Researcher: The target is a bacterial photoactive yellow protein: MNDQQPTAEALESITRMNEQQLDSLPFGAIRLDANGTILSYNHAESQLTGRDPKSVIGKNFFTDVAPCTNVQGFAGRFREGMARKQLHAIFPYRFDFKMAPRDVSVTLFYSQQTDSAWVFVREEKR

The starting binder is a nanobody: QVQLVESGGGSVQAGGSLRLSCAASGKTSSIQIVGWFRQAPGKEREGVAALYIKIEYTYYADSVKGRFTVSLDNAKNTVYLQMNSLKPEDTALYYCAAVRRLIREPLDPSLYDYWGQGTQVTVSA

Here is the predicted structure of the unmutated complex.
Amino acid sequence: MNDQQPTAEALESITRMNEQQLDSLPFGAIRLDANGTILSYNHAESQLTGRDPKSVIGKNFFTDVAPCTNVQGFAGRFREGMARKQLHAIFPYRFDFKMAPRDVSVTLFYSQQTDSAWVFVREEKR
Amino acid sequence: QVQLVESGGGSVQAGGSLRLSCAASGKTSSIQIVGWFRQAPGKEREGVAALYIKIEYTYYADSVKGRFTVSLDNAKNTVYLQMNSLKPEDTALYYCAAVRRLIREPLDPSLYDYWGQGTQVTVSA
């Protein structure tokens, strides 16, 4: 269980972090281009999913890396938000991991200030 | 260059509440994380809660989730630990600590650079 969600101001500050700072966050942070292509994939997300960041950069998050997210309630929210340049959606999601599926809190965020799109992933602990 | 001073400790009956304060002075604008730690006699220091100041993210030990809450008063450079539904096993010397970089393991005391002197919390049955 995440006990608190970041404000929009806090999310804006994350969009300005370099890769080393992103890799020091305790939760997943994935930067996407407008089409869902992965531009950045931090250490916490790598630990959660078991994926090497170098192996996923340049691939599409929704169609290639996490196809379970290619649904209206996830990829659809992203596409609609990017079309409007307004995106700050927070919702629960279940990633399907072998042996131990993980319940997470997903934040989709677009920053007009940095012209950047993000997926933040917080593991929900029982 | 950073000083931390805890206050608000004391004695309370089980089920009661206390609010601890961690007042920071000196070069406080560079602090990234404030953590709360506790140490009972004969035990190792353990992480209780942490606040990532800039991103407003809070992290709690399983043993205190739902009972303890961390908050920040920027104007006073003070971080609070609100402790509700206290149990005898919460009895310990409570410390606040700070670090000027982001860390992935916020409840690991070895990663924190600045420490307060501690404030005693005693919870009687």

How does it sit?

Modeller: Numbering each chain sequentially, CDR2 puts Tyr52 against target Pro26, and Ile55 against target Ile14 and Phe27. Binder Tyr57 meets target Asn2, Pro26, Phe27 and Arg122, hydrogen bonding to Asn2, while binder Thr58 and Tyr60 touch target Gln4 and Asp3, respectively. In CDR3, Leu102 rests on target Met17, and Arg104 lies against target Asp23, Ser24 and His43, hydrogen bonding to the Asp23 backbone. All structures and outcomes here come from prediction, with no assay behind them.

Researcher: What does L102T/I103R do in CDR3?

Modeller: Leu102 covers target Met17, and Ile103 grazes target Ser24. The variant ranks lower than the start and has no reliable pose. Losing hydrophobic contact with methionine could be responsible, as could the added charge.

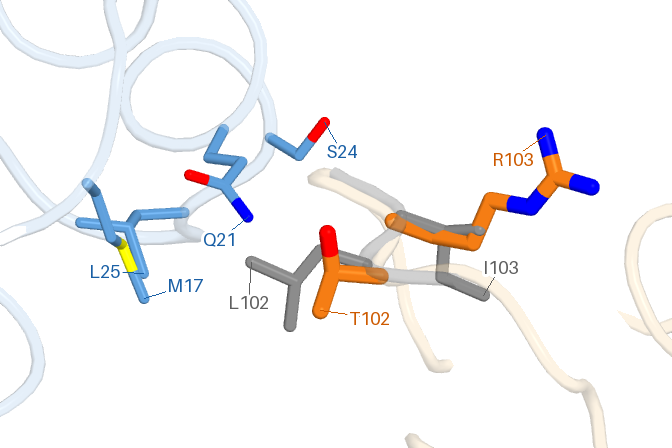
L102T/I103R near target Met17, Gln21, Ser24 and Leu25, with old side chains gray, new ones orange and target residues blue. In every panel, a dashed line is a polar contact in that particular model; the discussion ignores those that don't recur across predictions.

Researcher: And I55M/Y57E in CDR2?

Modeller: Both old residues touch target Phe27, with Ile55 also on target Ile14, and Tyr57 on target Asn2, Pro26 and Arg122. The pair is expected to reduce affinity greatly. Its contacts are uncertain, but a carboxylate probably suits this largely nonpolar patch poorly. Methionine's share is unknown.

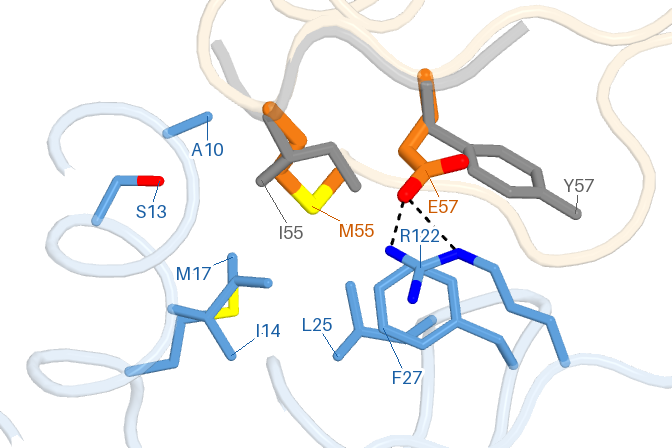
I55M/Y57E with target residues including Ile14, Phe27 and Arg122.

Researcher: What about K54L?

Modeller: Lys54 lightly touches target Ala10 and Ser13. Leucine ranks lower, with no dependable placement. Such light contacts explain little, though this edge of the site may prefer a polar side chain.

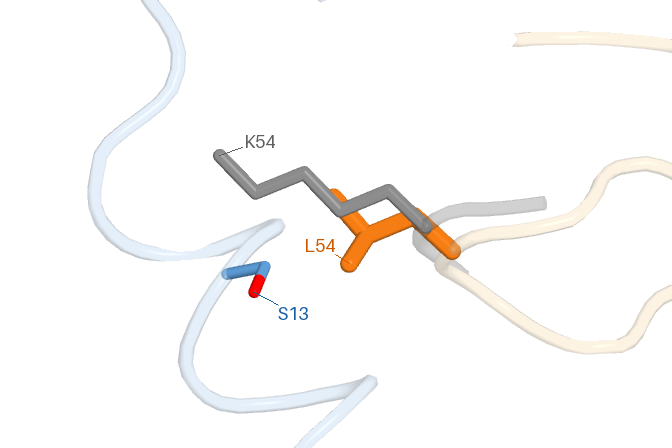
K54L beside target Ser13.

Researcher: How does Y59N fare?

Modeller: Tyr59 has no lasting contact with the target. The ranking is essentially unchanged, so the start remains the running best. Asparagine makes no lasting contact either, suggesting that the ring contributes little.

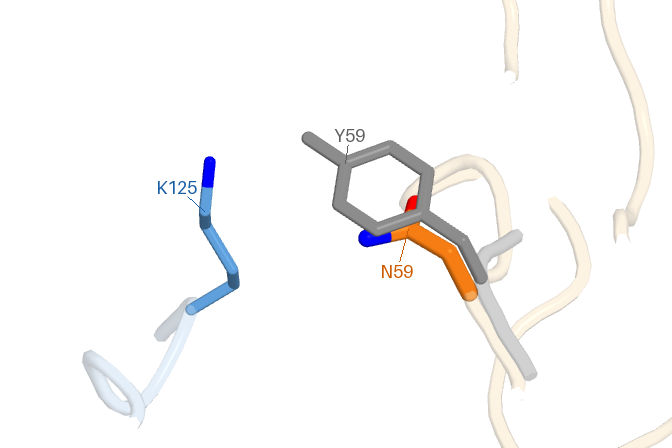
Y59N with target Lys125.

Researcher: What happens with I55V?

Modeller: This trims one carbon from the side chain on target Ile14 and Phe27. It is expected to enhance affinity and becomes the running best. Val55 keeps the Ile14 contact, and binder Glu56 gains a hydrogen bond to the backbone of target Thr7. The smaller residue may let the loop settle closer.

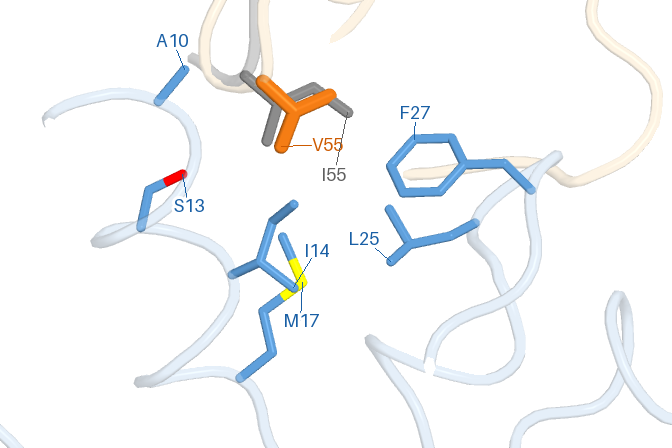
I55V with target residues including Ile14, Met17 and Phe27.

Researcher: With Val55 carried forward, what does Y52W do?

Modeller: Tyr52 lies against target Pro26. Tryptophan ranks far lower, and no clear pose emerges. Aromatic rings often pair well with proline, but this spot may require tyrosine's particular size and shape.

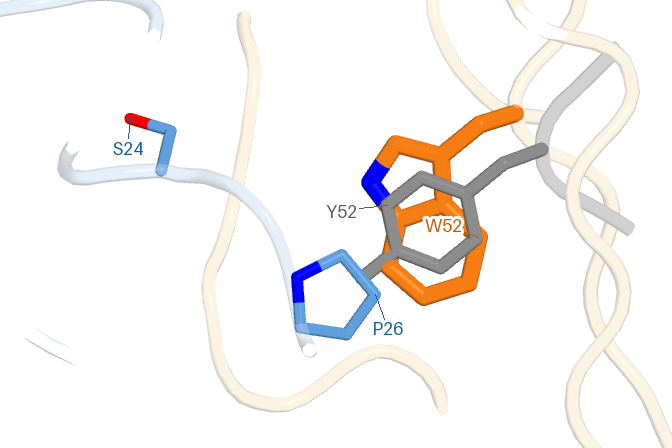
Y52W near target Ser24 and Pro26.

Researcher: And Y52I?

Modeller: The ring on target Pro26 gives way to a branched aliphatic group. A large reduction in affinity is expected. The new contacts cannot be assigned, but hydrophobicity alone seems insufficient to replace tyrosine's flat face.

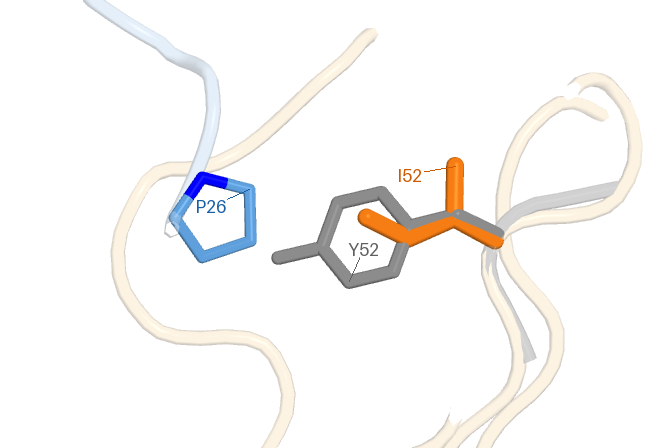
Y52I beside target Pro26.

Researcher: What about Y52L/I103T?

Modeller: Tyr52 meets target Pro26, while Ile103 only brushes target Ser24. This variant ranks lower. Leu52 still contacts Pro26, Thr103 skims Ser24 and Pro26, and binder Leu102 gains target Leu25. However, binder Lys54 and Arg104 lose their packing against target Ser13 and Asp23, respectively. Leucine may partly stand in for the ring, though the two substitutions cannot be separated.

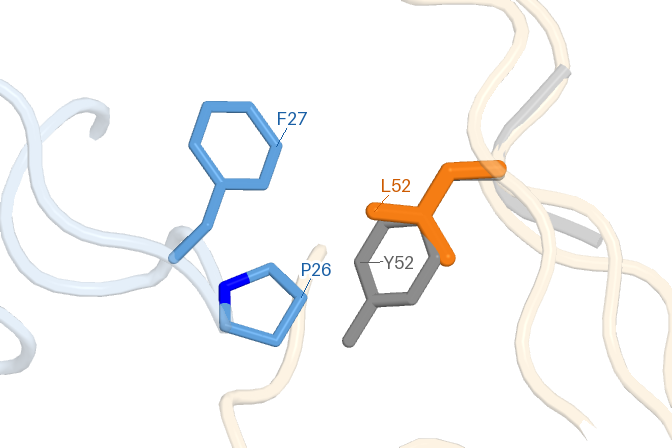
Y52L with target Pro26 and Phe27.

Researcher: What does E56S change?

Modeller: Glu56 hydrogen bonds to both the backbone and side chain of target Thr7, and rests against that residue and target Ala10. Serine ranks far below the running best, leaving the pose unresolved. It is probably too short to make those bonds, and it lacks the carboxylate's two acceptor oxygens.

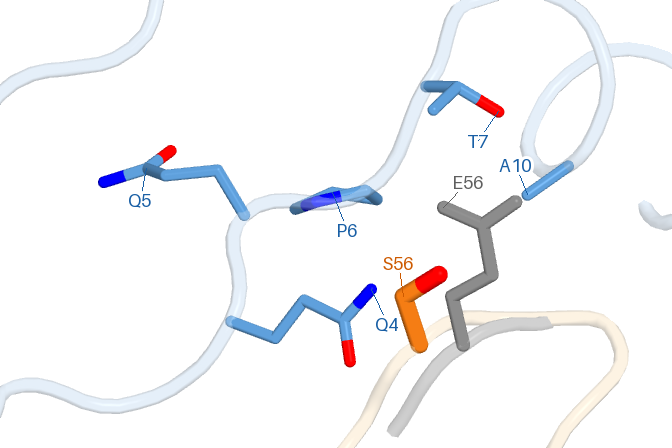
E56S with target residues including Pro6, Thr7 and Ala10.

Researcher: How about Y57E as a single substitution?

Modeller: In the running best, Tyr57 spans target Pro26, Phe27 and Arg122. Glutamate is expected to reduce affinity sharply, and yields no trustworthy pose. Any attraction to the arginine apparently fails to replace a broad ring lying across those side chains.

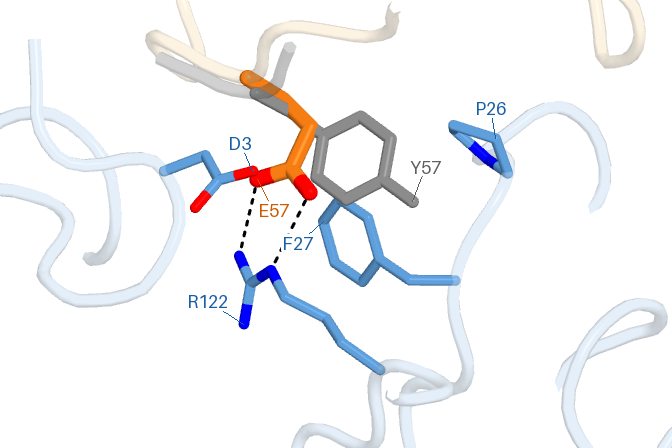
Y57E near target Asp3, Pro26, Phe27 and Arg122.

Researcher: And R104T?

Modeller: Arg104 bonds to the backbone of target Asp23 and lies along Asp23, Ser24 and His43. The variant ranks far lower. Thr104 retains only Ser24, binder Lys54 loses target Ser13, and binder Lys65 comes near the like charge of target Lys125. Threonine likely lacks the reach to bridge this polar patch.

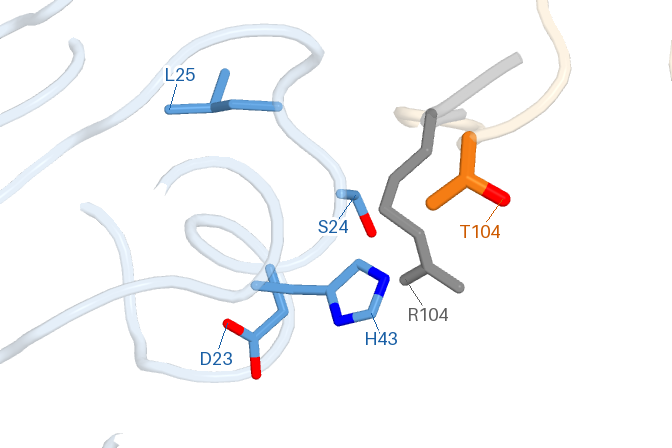
R104T with target Asp23, Ser24, Leu25 and His43.

Researcher: What does Y52Q give?

Modeller: It puts a flexible amide where tyrosine meets target Pro26. Predicted affinity falls steeply, and the placement is uncertain. Since every replacement tried here ranks lower, the proline seems best matched by tyrosine's ring.

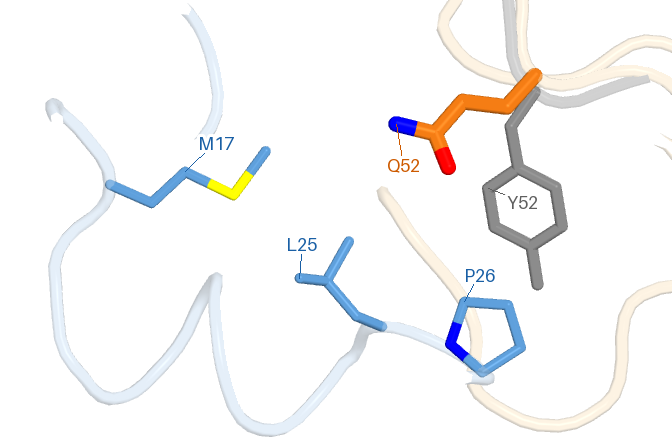
Y52Q laid onto the earlier design's pose, with target Met17, Leu25 and Pro26.

Researcher: What about P106G in CDR3?

Modeller: Pro106 makes no persistent target contact. Glycine ranks higher and joins Val55 in the running best. It makes no persistent contact either, and binder Arg104 loses its packing against target Asp23, so the contacts do not explain the gain. A freer backbone may help the loop adjust.

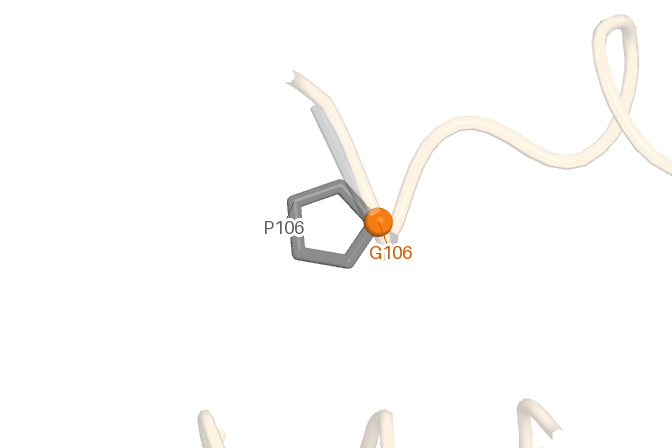
P106G, with no target residue close enough to be drawn.

Researcher: From there, how does Y57G/R104K fare?

Modeller: Tyr57 covers target Pro26, Phe27 and Arg122. Arg104 now hydrogen bonds to target His43 and the backbones of target Asp23 and Ser24. The pair is expected to reduce affinity greatly, with no settled pose. Glycine removes the ring and lysine offers fewer hydrogen bonding options, so either could be costly.

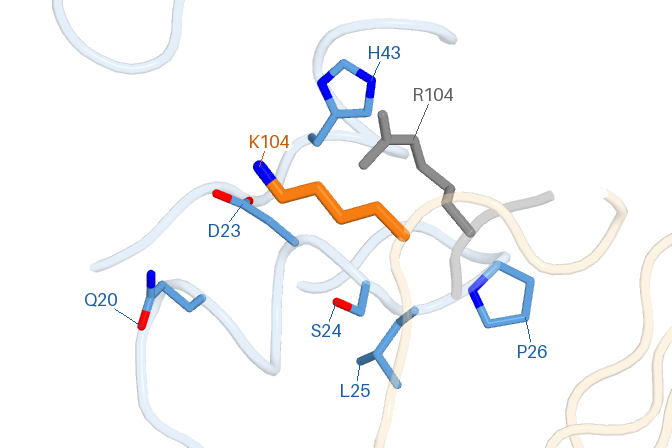
R104K with target residues including Asp23, Ser24 and His43.

Researcher: And V55I/E56G?

Modeller: Val55 touches target Ile14, while Glu56 bonds to target Thr7 and touches target Ala10. This variant ranks far lower and cannot be placed reliably. It restores the less favored isoleucine and removes the carboxylate, and the earlier single substitutions suggest that both matter.

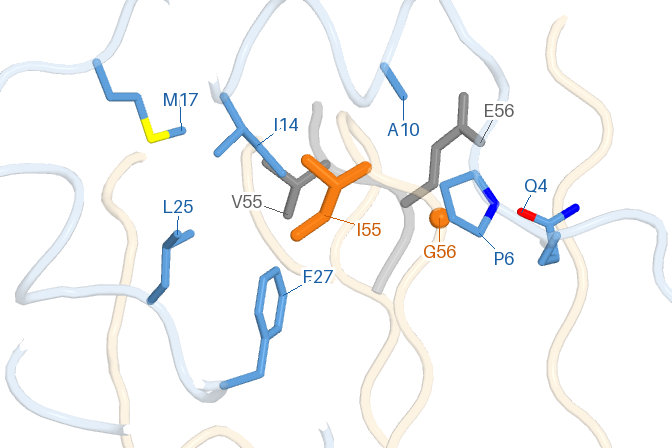
V55I/E56G with target residues including Ala10, Ile14 and Phe27.

Researcher: What happens with Y59D/V99I?

Modeller: Tyr59 now just grazes target Lys125, and Val99 has no stable target contact. Together the substitutions are expected to enhance affinity, and both are kept. Neither new residue holds a target contact, but binder Arg104 regains its packing against target Asp23. Aspartate might attract Lys125 from a distance, or isoleucine might support CDR3, but neither can be credited alone.

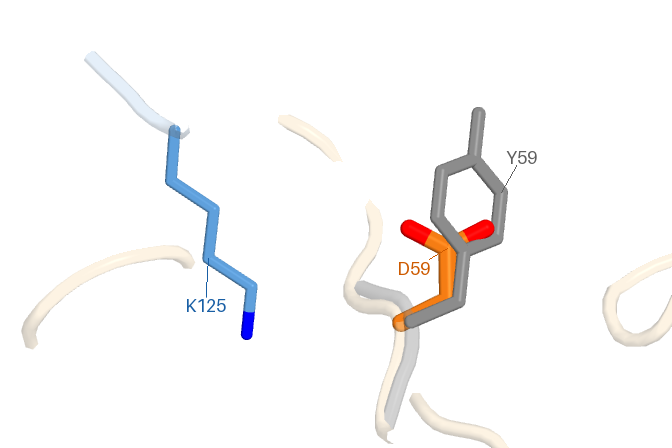
Y59D with target Lys125.

Researcher: Which design is best overall?

Modeller: The one carrying I55V/Y59D/V99I/P106G, which ranks far higher than the start and has a confidently predicted interface: QVQLVESGGGSVQAGGSLRLSCAASGKTSSIQIVGWFRQAPGKEREGVAALYIKVEYTDYADSVKGRFTVSLDNAKNTVYLQMNSLKPEDTALYYCAAIRRLIREGLDPSLYDYWGQGTQVTVSA

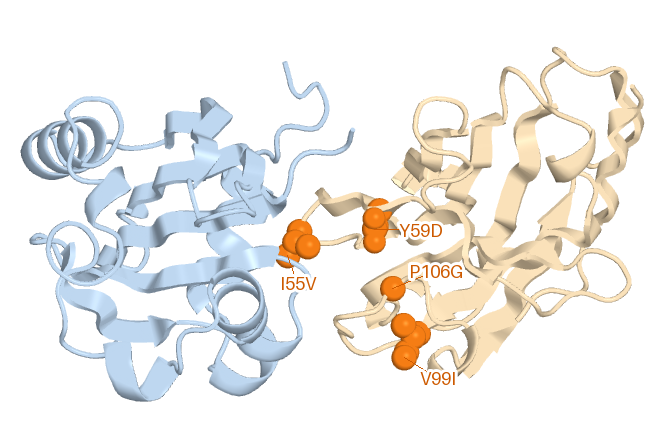
The whole final complex, with the target pale blue, the binder pale orange and side chains that differ from the start as orange spheres.

Researcher: So what does this target want from a binder?

Modeller: The predictions favor a nonpolar center flanked by hydrogen bonds. In the center, binder Tyr52 lies on target Pro26, binder Tyr57 spans target Pro26, Phe27 and Arg122, and the small binder Val55 meets target Ile14 and, in the final design, Phe27. On the flanks they favor long polar side chains: binder Glu56 for target Thr7, and binder Arg104 for target Asp23, Ser24 and His43. Binder Leu102 on target Met17 and binder Thr58 bonding to target Gln4 complete the site, though neither is varied alone.

Around that core, the predictions favor binder Lys54, Gly106, and Asp59 together with Ile99. They argue against replacing either central tyrosine, whether with a bulkier, aliphatic or polar residue at 52 or an acid at 57, and against shortening the side chains at 56 and 104.